# Editing a nanobody against a DUF5655 protein

The surface this nanobody covers is built from helices, a strand and the loops that connect them, with both hydrophobic and acidic side chains on display. It belongs to a DUF5655 domain-containing protein from Saprospirales, and the sequence shown may be a single domain of that protein.

Target sequence: MCSDRTIDDIFAGKPDNLLLAFDALLTAVMPWEPQTVGAAVHAIVFTNRNAWLVVKPMSKVLDLKFYYDKPLQSPYLHKVGPMYGKKYPHHIRIASEEDLNDDIVDLLRWGFDFGLR

Starting nanobody: DVQLVESGGGLVNPGGSLRLSCAASGRTDSIASMGWFRQAPGKEREFVVAIVGALTIFDAVSLEGRFTISRDNAKNTVYLQINSLRPEDTAVYYCASSTGGRPALVSRASYYDYWGQGTLVTVSS

Predicted structure:
């Protein structure tokens, strides 16, 4: 029996606004090359040279985790976790497509560029 | 309307490679997304990979190392290169296209408006 692991499966049972937020996120970052996107067990992983963005739908928010070799400071960061393998996980949380703005996209670009290093 | 024709399937040994083609004709200017699905014997059809613009979306991260999708816009053709073939890759592979532009929905079979006839890939055990 083959179990499908799709974006739709990961969003099952989550509020509809999270899928719309994810669609807005995909649209914002899709011009950035090279990269691919794939579903994992509980998250969606964006990969360029390295896994640069991990998106996890939670009960009320999308958690967007990216990495950088220094702790960045921004009012849009939900948290910056402890160092892991010479890099820091950074978390942004959005609940709707309206929460995605140019400042958040700029932060994600830092993570994308770091993933290419 | 859009017509899709897959080709390139066949019998291969494990570890081998195949390149599948999906040629689109008709109203090809209306195509926003193209994807590949596969159906193994006795199983449900499953999403493999899609292209929306420049973005490639795989069903699972584990496929990224073996599957490569590409497009030749001059020929209105999408290619799926499958490397390091395994017996579990045995399936009928279907090409599909959609006029929709919502990349978050590409893993759903219902997202796609047009489907090819399929091309059989058999990997010997």
């Amino acid at each position: 029996m083959c179990s499908d692991r799709t974006i739709d499966d990961i969003f099952a049972g989550k509020p509809d606004n999270l899928l719309l937020a994810f669609d807005a996120l995909l649209t914002a970052v899709m011009p950035w090359e090279p990269q691919t996107v794939g579903a994992a067990v509980h998250a969606i992983v964006f990969t360029n040279r390295n896994a640069w963005l991990v998106v996890k739908p939670m009960s009320k928010v999308l958690d967007l985790k990216f990495y950088y070799d220094k702790p960045l400071q921004s009012p849009y960061l939900h948290k910056v976790g402890p160092m892991y393998g010479k890099k820091y996980p950074h978390h942004i949380r959005i609940a709707s497509e309206e929460d995605l703005n140019d400042d958040i996209v700029d932060l994600l670009r830092w993570g994308f560029d770091f993933g290419l290093r | 309307d859009v017509q899709l024709v897959e080709s390139g399937g066949g019998l291969v040994n494990p570890g081998g490679s195949l390149r599948l083609s999906c040629a689109a004709s008709g109203r090809t200017d209306s195509i926003a997304s193209m994807g590949w699905f596969r159906q193994a014997p006795g199983k449900e059809r499953e999403f493999v990979v899609a292209i929306v613009g420049a973005l490639t979306i795989f069903d699972a991260v584990s496929l990224e190392g073996r599957f490569t999708i590409s497009r030749d816009n001059a020929k209105n053709t999408v290619y799926l290169q499958i490397n390091s073939l395994r017996p579990e890759d045995t399936a009928v592979y279907y090409c599909a296209s959609s006029t929709g532009g919502r990349p978050a929905l590409v893993s759903r079979a219902s997202y796609y408006d047009y489907w090819g006839q399929g091309t059989l890939v058999t990997v010997s055990s």

Residues are numbered sequentially along each chain, with no antibody numbering scheme. All structures and outcomes here are computer predictions, untested in the laboratory.

At the start, the binder's CDR2 loop lies along the target's strand around Val37, while CDR3 meets the helical residues Asp8, Leu19, Phe22, Asp23 and Leu26. Each round edits the template, meaning the best design so far, and is compared with it.

## T56D

The binder's Thr56, in CDR2, forms a backbone-to-backbone hydrogen bond with the target's Val37. What happens when it becomes aspartate?

The variant is predicted to bind far worse and is dropped. No reliable placement emerges, so there are no new contacts to inspect. Although any ordinary residue could supply the backbone bond, aspartate favors strand geometry less than threonine does, and its charge may be unwelcome near the target's Glu33.

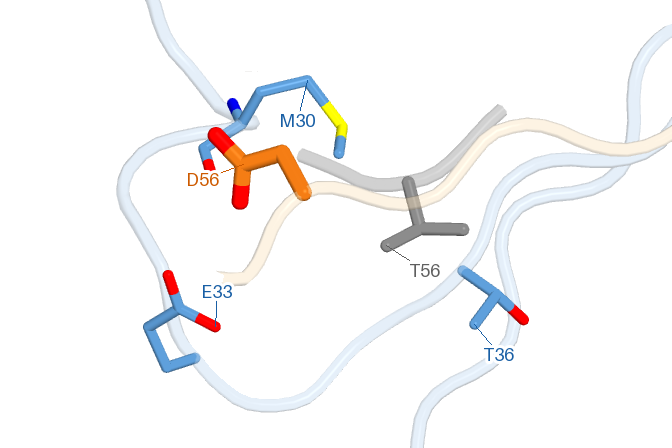
T56D beside the target's Met30, Glu33 and Thr36, with the old side chain gray, the new one orange and target residues blue. Only one of the repeated predictions is pictured each time, with dashes for its possible hydrogen bonds; the text goes by what most predictions agree on, which may be fewer bonds.

## I57L

Next along CDR2, Ile57 only grazes the target's Ile7 and Val37. How does its isomer leucine fare?

A large loss of affinity is expected, and the template keeps isoleucine. The complex can no longer be modelled with confidence. Such light contacts do not explain the result, but it warns that swapping similar hydrophobic residues is not automatically safe.

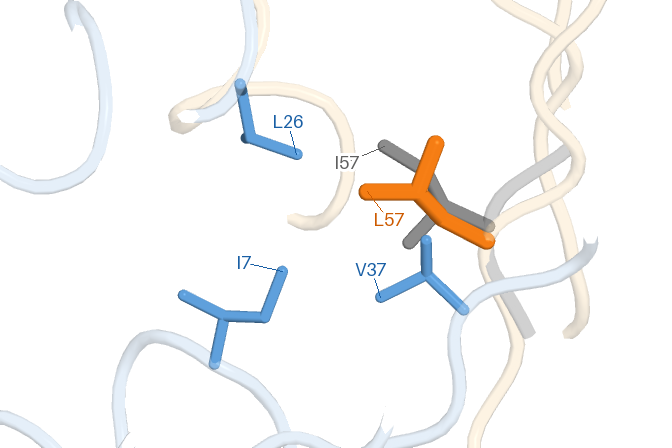
I57L with the target's Ile7, Leu26 and Val37.

## S107Q

In CDR3, the binder's Ser107 brushes the target's Thr6, Ile7 and Asp8. What does the longer glutamine do here?

This edit is expected to enhance affinity, and it joins the template. Gln107 rests against Thr6 and Ile7 and hydrogen-bonds to the backbone of Ile7. Its length probably brings a polar group to a partner that serine cannot reach. The gain comes even though the binder's Val61 leaves the target's Val45, and its Arg108 stops nestling against Asp8 while keeping their salt bridge.

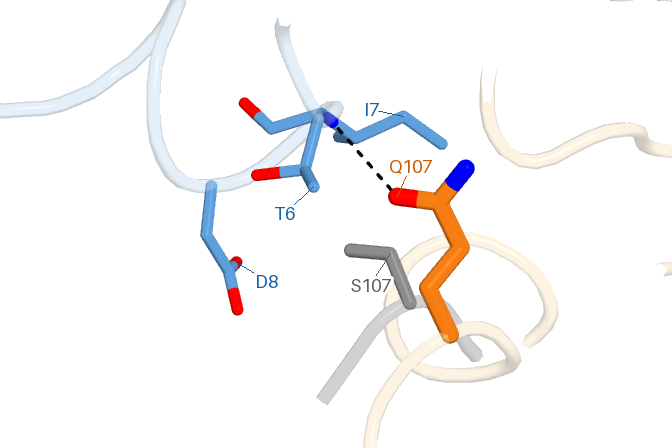
S107Q with the target's Thr6, Ile7 and Asp8.

## L55V, F58L and R102S

In CDR2, Leu55 lies against the target's Met30, Gln35 and Val37, while Phe58 touches Thr36 and pairs its backbone with Val37. In CDR3, Arg102 leans on the target's Asp23 and forms a salt bridge with it. What follows if they shrink to valine, leucine and serine?

Predicted binding is much worse, so none is kept. The variant has no dependable pose. Reduced hydrophobic bulk and the missing positive charge are both plausible causes, but their effects cannot be separated.

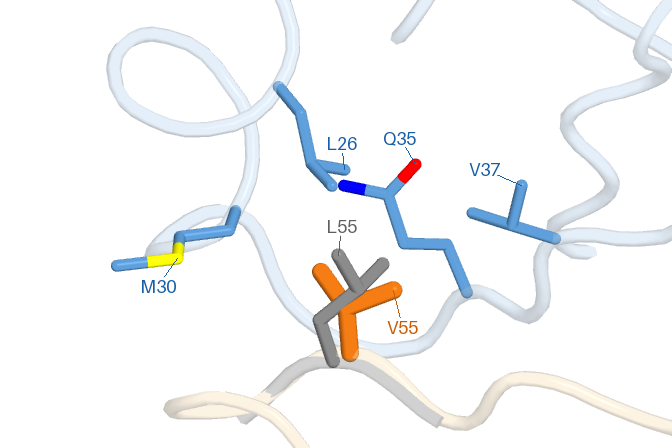
L55V with the target's Leu26, Met30, Gln35 and Val37.

## A54G

The binder's Ala54, in CDR2, sits against the target's Glu33. What comes of removing its methyl group?

The glycine variant is predicted to bind far better and becomes the template. The pose shifts, and the backbones of Gly54 and Leu55 now hydrogen-bond to Glu33. Leu55 trades Met30, Gln35 and Val37 for contact with Glu33 and Pro34. Glycine allows backbone angles and close approaches that alanine resists, which may let the loop settle more comfortably.

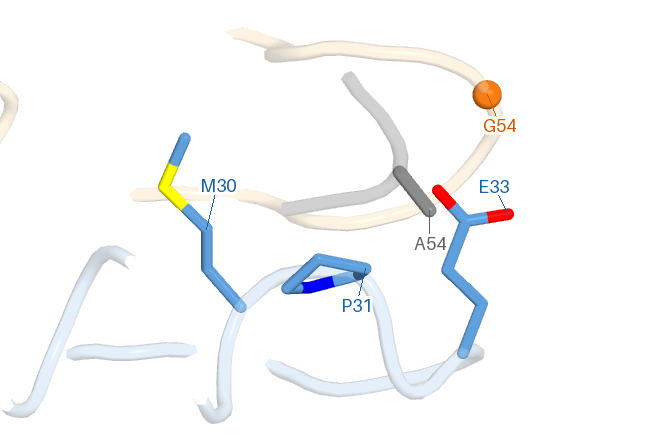
A54G with the target's Met30, Pro31 and Glu33.

## G101R

Gly101, in the binder's CDR3, has no lasting contact with the target. How does arginine perform in its place?

It is expected to reduce affinity sharply, and glycine stays. Arg101 makes only glancing contact with the target's Asp23. The pose shifts, the CDR2 hydrogen bonds to Glu33 disappear, and Leu55 returns to Met30, Gln35 and Val37. The cost seems indirect, arising from how this particular template rearranges.

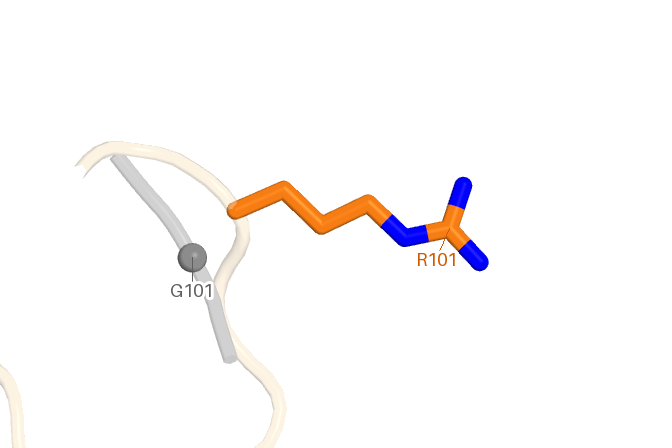
G101R, with no target residue near enough to be drawn.

## L55N

The template's Leu55 touches the target's Glu33 and Pro34, and its backbone hydrogen-bonds to Glu33. What changes with asparagine, similar in size but polar?

The design is predicted to bind worse, so leucine remains. Asn55 preserves the backbone bond and the contact with Glu33 but loses Pro34, and the binder's Asp59 parts from the target's Thr36. Leucine's hydrophobic surface probably suits the proline ring better than an amide does.

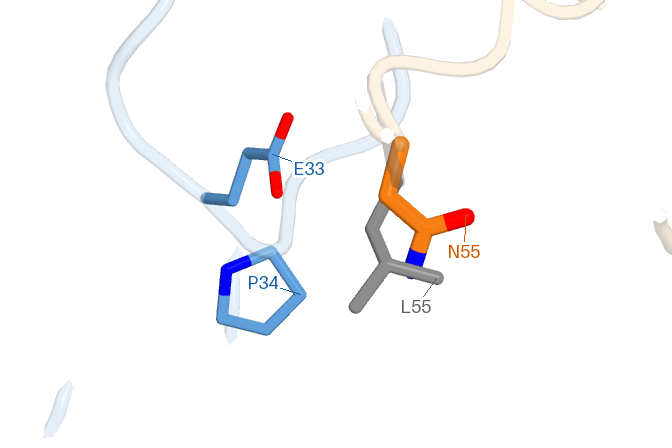
L55N with the target's Glu33 and Pro34.

## G53N, R102Q and P103D

Gly53 in CDR2 skims the target's Glu33. In CDR3, Arg102 holds its salt bridge with Asp23, and Pro103 lies across Asp23, Leu26 and Met30. What is the effect of asparagine, glutamine and aspartate at these respective positions?

Together they are expected to reduce affinity greatly, and all are discarded. No trustworthy complex results. The edits remove a positive charge beside Asp23 and add a negative one facing acidic and hydrophobic residues, a likely mismatch. Losing glycine could also contribute, so no single edit can be blamed.

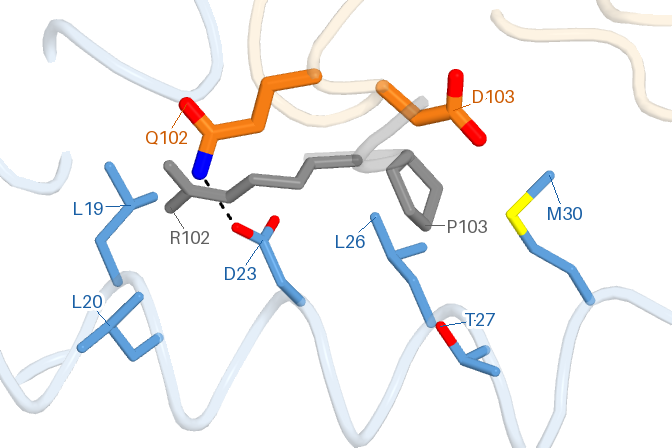
P103D and R102Q with target residues including Asp23, Leu26 and Met30.

## T99R

The binder's Thr99, in CDR3, makes no persistent contact with the target. What does arginine bring to this position?

Predicted affinity is essentially unchanged, and the template stays as it is. Arg99 finds no regular partner either, which suggests that adding positive charge away from the contact surface does little by itself.

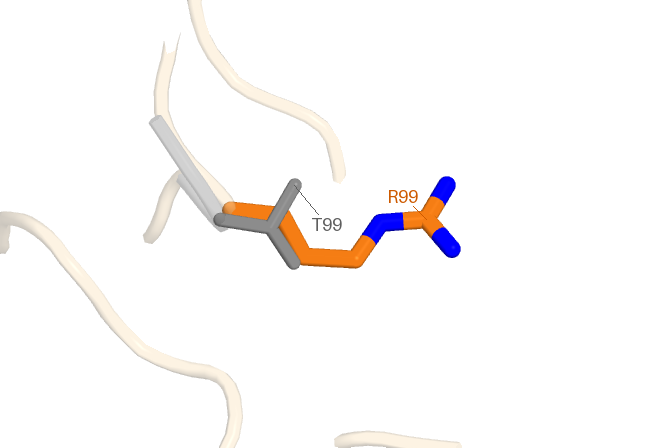
T99R, with no target residue within drawing range.

## Q107V

The binder's Gln107 contacts the target's Thr6 and Ile7 and hydrogen-bonds to the Ile7 backbone. How does the short, hydrophobic valine compare?

It is predicted to bind much worse, and glutamine is retained. Val107 still touches Ile7 but loses Thr6 and the hydrogen bond. The pose also shifts, with Val52 leaving the target's Met30 and CDR2 giving up its bonds to Glu33. Taken with the serine result, this suggests that the site rewards both reach and a polar tip.

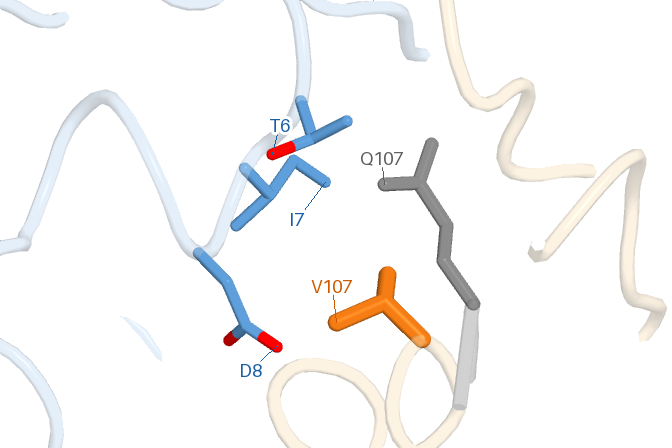
Q107V with the target's Thr6, Ile7 and Asp8.

## G53F

Gly53 of the binder makes only faint contact with the target's Glu33. What happens when it gains a phenylalanine ring?

The edit is expected to reduce affinity and is set aside. Phe53 does reach the target's Met30, but the pose shifts, returning Leu55 to Met30, Gln35 and Val37 and breaking the CDR2 bonds to Glu33. The new hydrophobic contact apparently fails to repay the loss of glycine's compactness or flexibility.

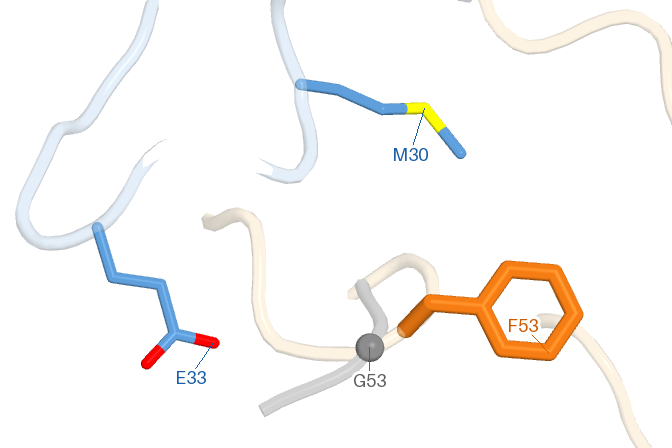
G53F with the target's Met30 and Glu33.

## L55M, F58A and Q107L

In the template, Leu55 engages the target's Glu33 and Pro34, Phe58 now sits against Ile7, Leu26 and Val37, and Gln107 grips Thr6 and Ile7. Where do methionine, alanine and leucine, respectively, take the design?

The combination is predicted to bind far worse and is not adopted. Its position on the target is uncertain. Alanine removes the ring from a hydrophobic patch, and leucine cannot make glutamine's side-chain hydrogen bond. Either could matter, as could the methionine.

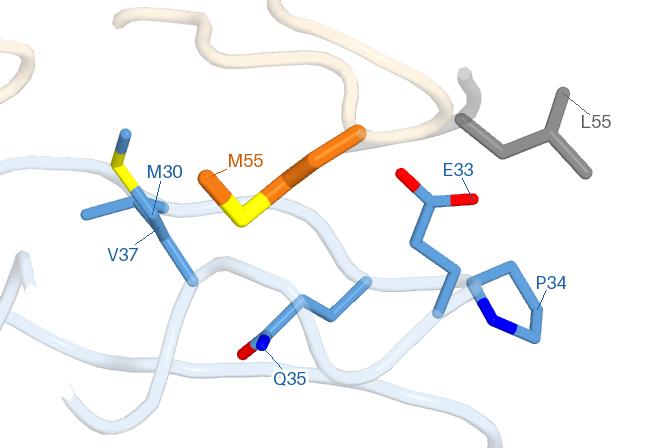
L55M laid onto the earlier design's pose, with the target's Met30, Glu33, Pro34, Gln35 and Val37.

## I57F, T99R and G101R

In the current pose, the binder's Ile57 pairs its backbone with the target's Gln35 and Val37 and touches Thr36. Thr99 and Gly101 have no regular partners. What results from phenylalanine at 57 with arginine at both CDR3 positions?

The trio is expected to enhance affinity, and all three enter the template. The pose shifts, placing Phe57 against the target's Ile7, Leu26 and Val37. The bonds to Glu33 give way to a backbone pairing between Gly54 and the target's Met30, and Leu55 settles against Leu26 and Met30.

Neither arginine makes a lasting contact. Phe57 is a plausible contributor, since its broad ring may fill the patch in a way leucine does not, but it is never tested alone. G101R, predicted to be very costly by itself, is accommodated here, showing that an edit's effect can depend on its company.

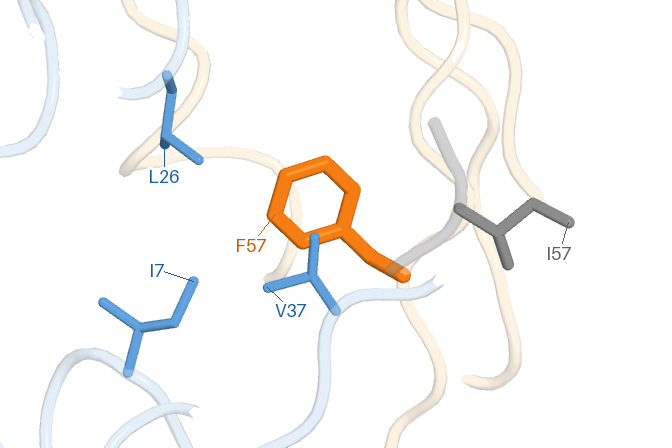
I57F with the target's Ile7, Leu26 and Val37, the old binder laid onto the new pose.

## G53S, L55Y and R108K

Gly53 now lightly touches the target's Met30, and Leu55 fits among Leu26, Met30, Gln35 and Val37. In CDR3, Arg108 forms a salt bridge with Asp8. How do serine, tyrosine and lysine serve in their places?

A steep fall in affinity is predicted, leaving the template unchanged. No convincing pose is found. Serine and tyrosine may crowd CDR2, while lysine keeps the charge but lacks arginine's broad hydrogen-bonding head. Their individual shares remain unknown.

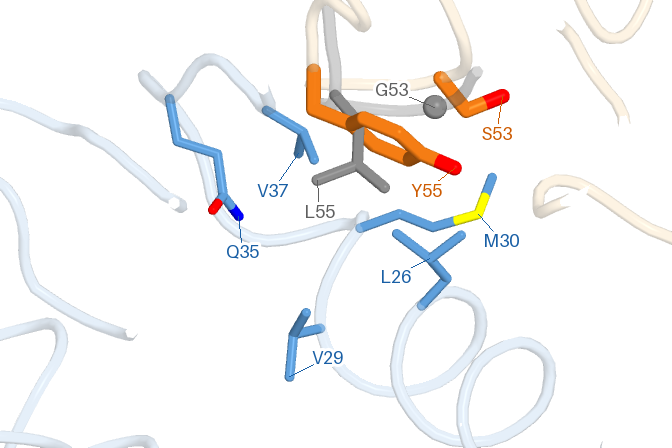
L55Y and G53S with the target's Leu26, Val29, Met30, Gln35 and Val37.

## R108Y

The binder's Arg108 pairs with the target's Asp8 through a salt bridge. What does tyrosine do there as a lone edit?

This variant is predicted to bind far worse, so arginine stays. It cannot be placed reliably on the target. Neutral tyrosine cannot form the salt bridge, suggesting that this pairing helps anchor CDR3, though an awkward fit of the ring may also contribute.

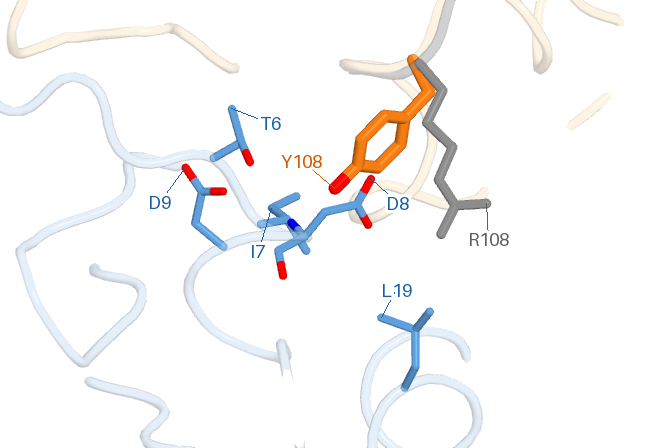
R108Y laid onto the earlier design's pose, with target residues including Thr6, Ile7, Asp8 and Asp9.

## What this target wants

The best design carries A54G, I57F, T99R, G101R and S107Q. It is predicted to bind far better than the starting nanobody, with a confidently modelled interface.

Final nanobody: DVQLVESGGGLVNPGGSLRLSCAASGRTDSIASMGWFRQAPGKEREFVVAIVGGLTFFDAVSLEGRFTISRDNAKNTVYLQINSLRPEDTAVYYCASSRGRRPALVQRASYYDYWGQGTLVTVSS

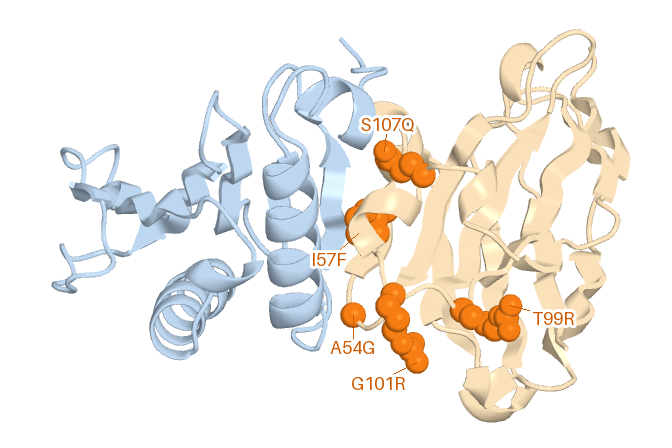
The whole final complex, with the target pale blue, the binder pale orange and side chains that differ from the start as orange spheres.

The predictions favor a CDR2 whose backbone follows the target's strand, with Gly54, Thr56 and Phe58 hydrogen-bonding along Gln35 and Val37. Glycine is preferred at binder positions 53 and 54. Hydrophobic side chains at 52, 55, 57 and 103 cover the target's Ile7, Leu26, Met30 and Val37, with leucine at 55 and, in this combination, phenylalanine at 57. The small Ala104 sits against Leu19, Phe22 and Asp23.

Around that core, they favor polar side chains with definite partners: the binder's Gln107 for the target's Ile7 backbone, Arg108 for Asp8 and, on less direct evidence, Arg102 for Asp23. They disfavor bulk at 53, asparagine at 55, aspartate at 56, leucine at 57, and replacements at 107 or 108 that give up those polar bonds. Because CDR2 shifts readily, each edit is best judged within the whole design.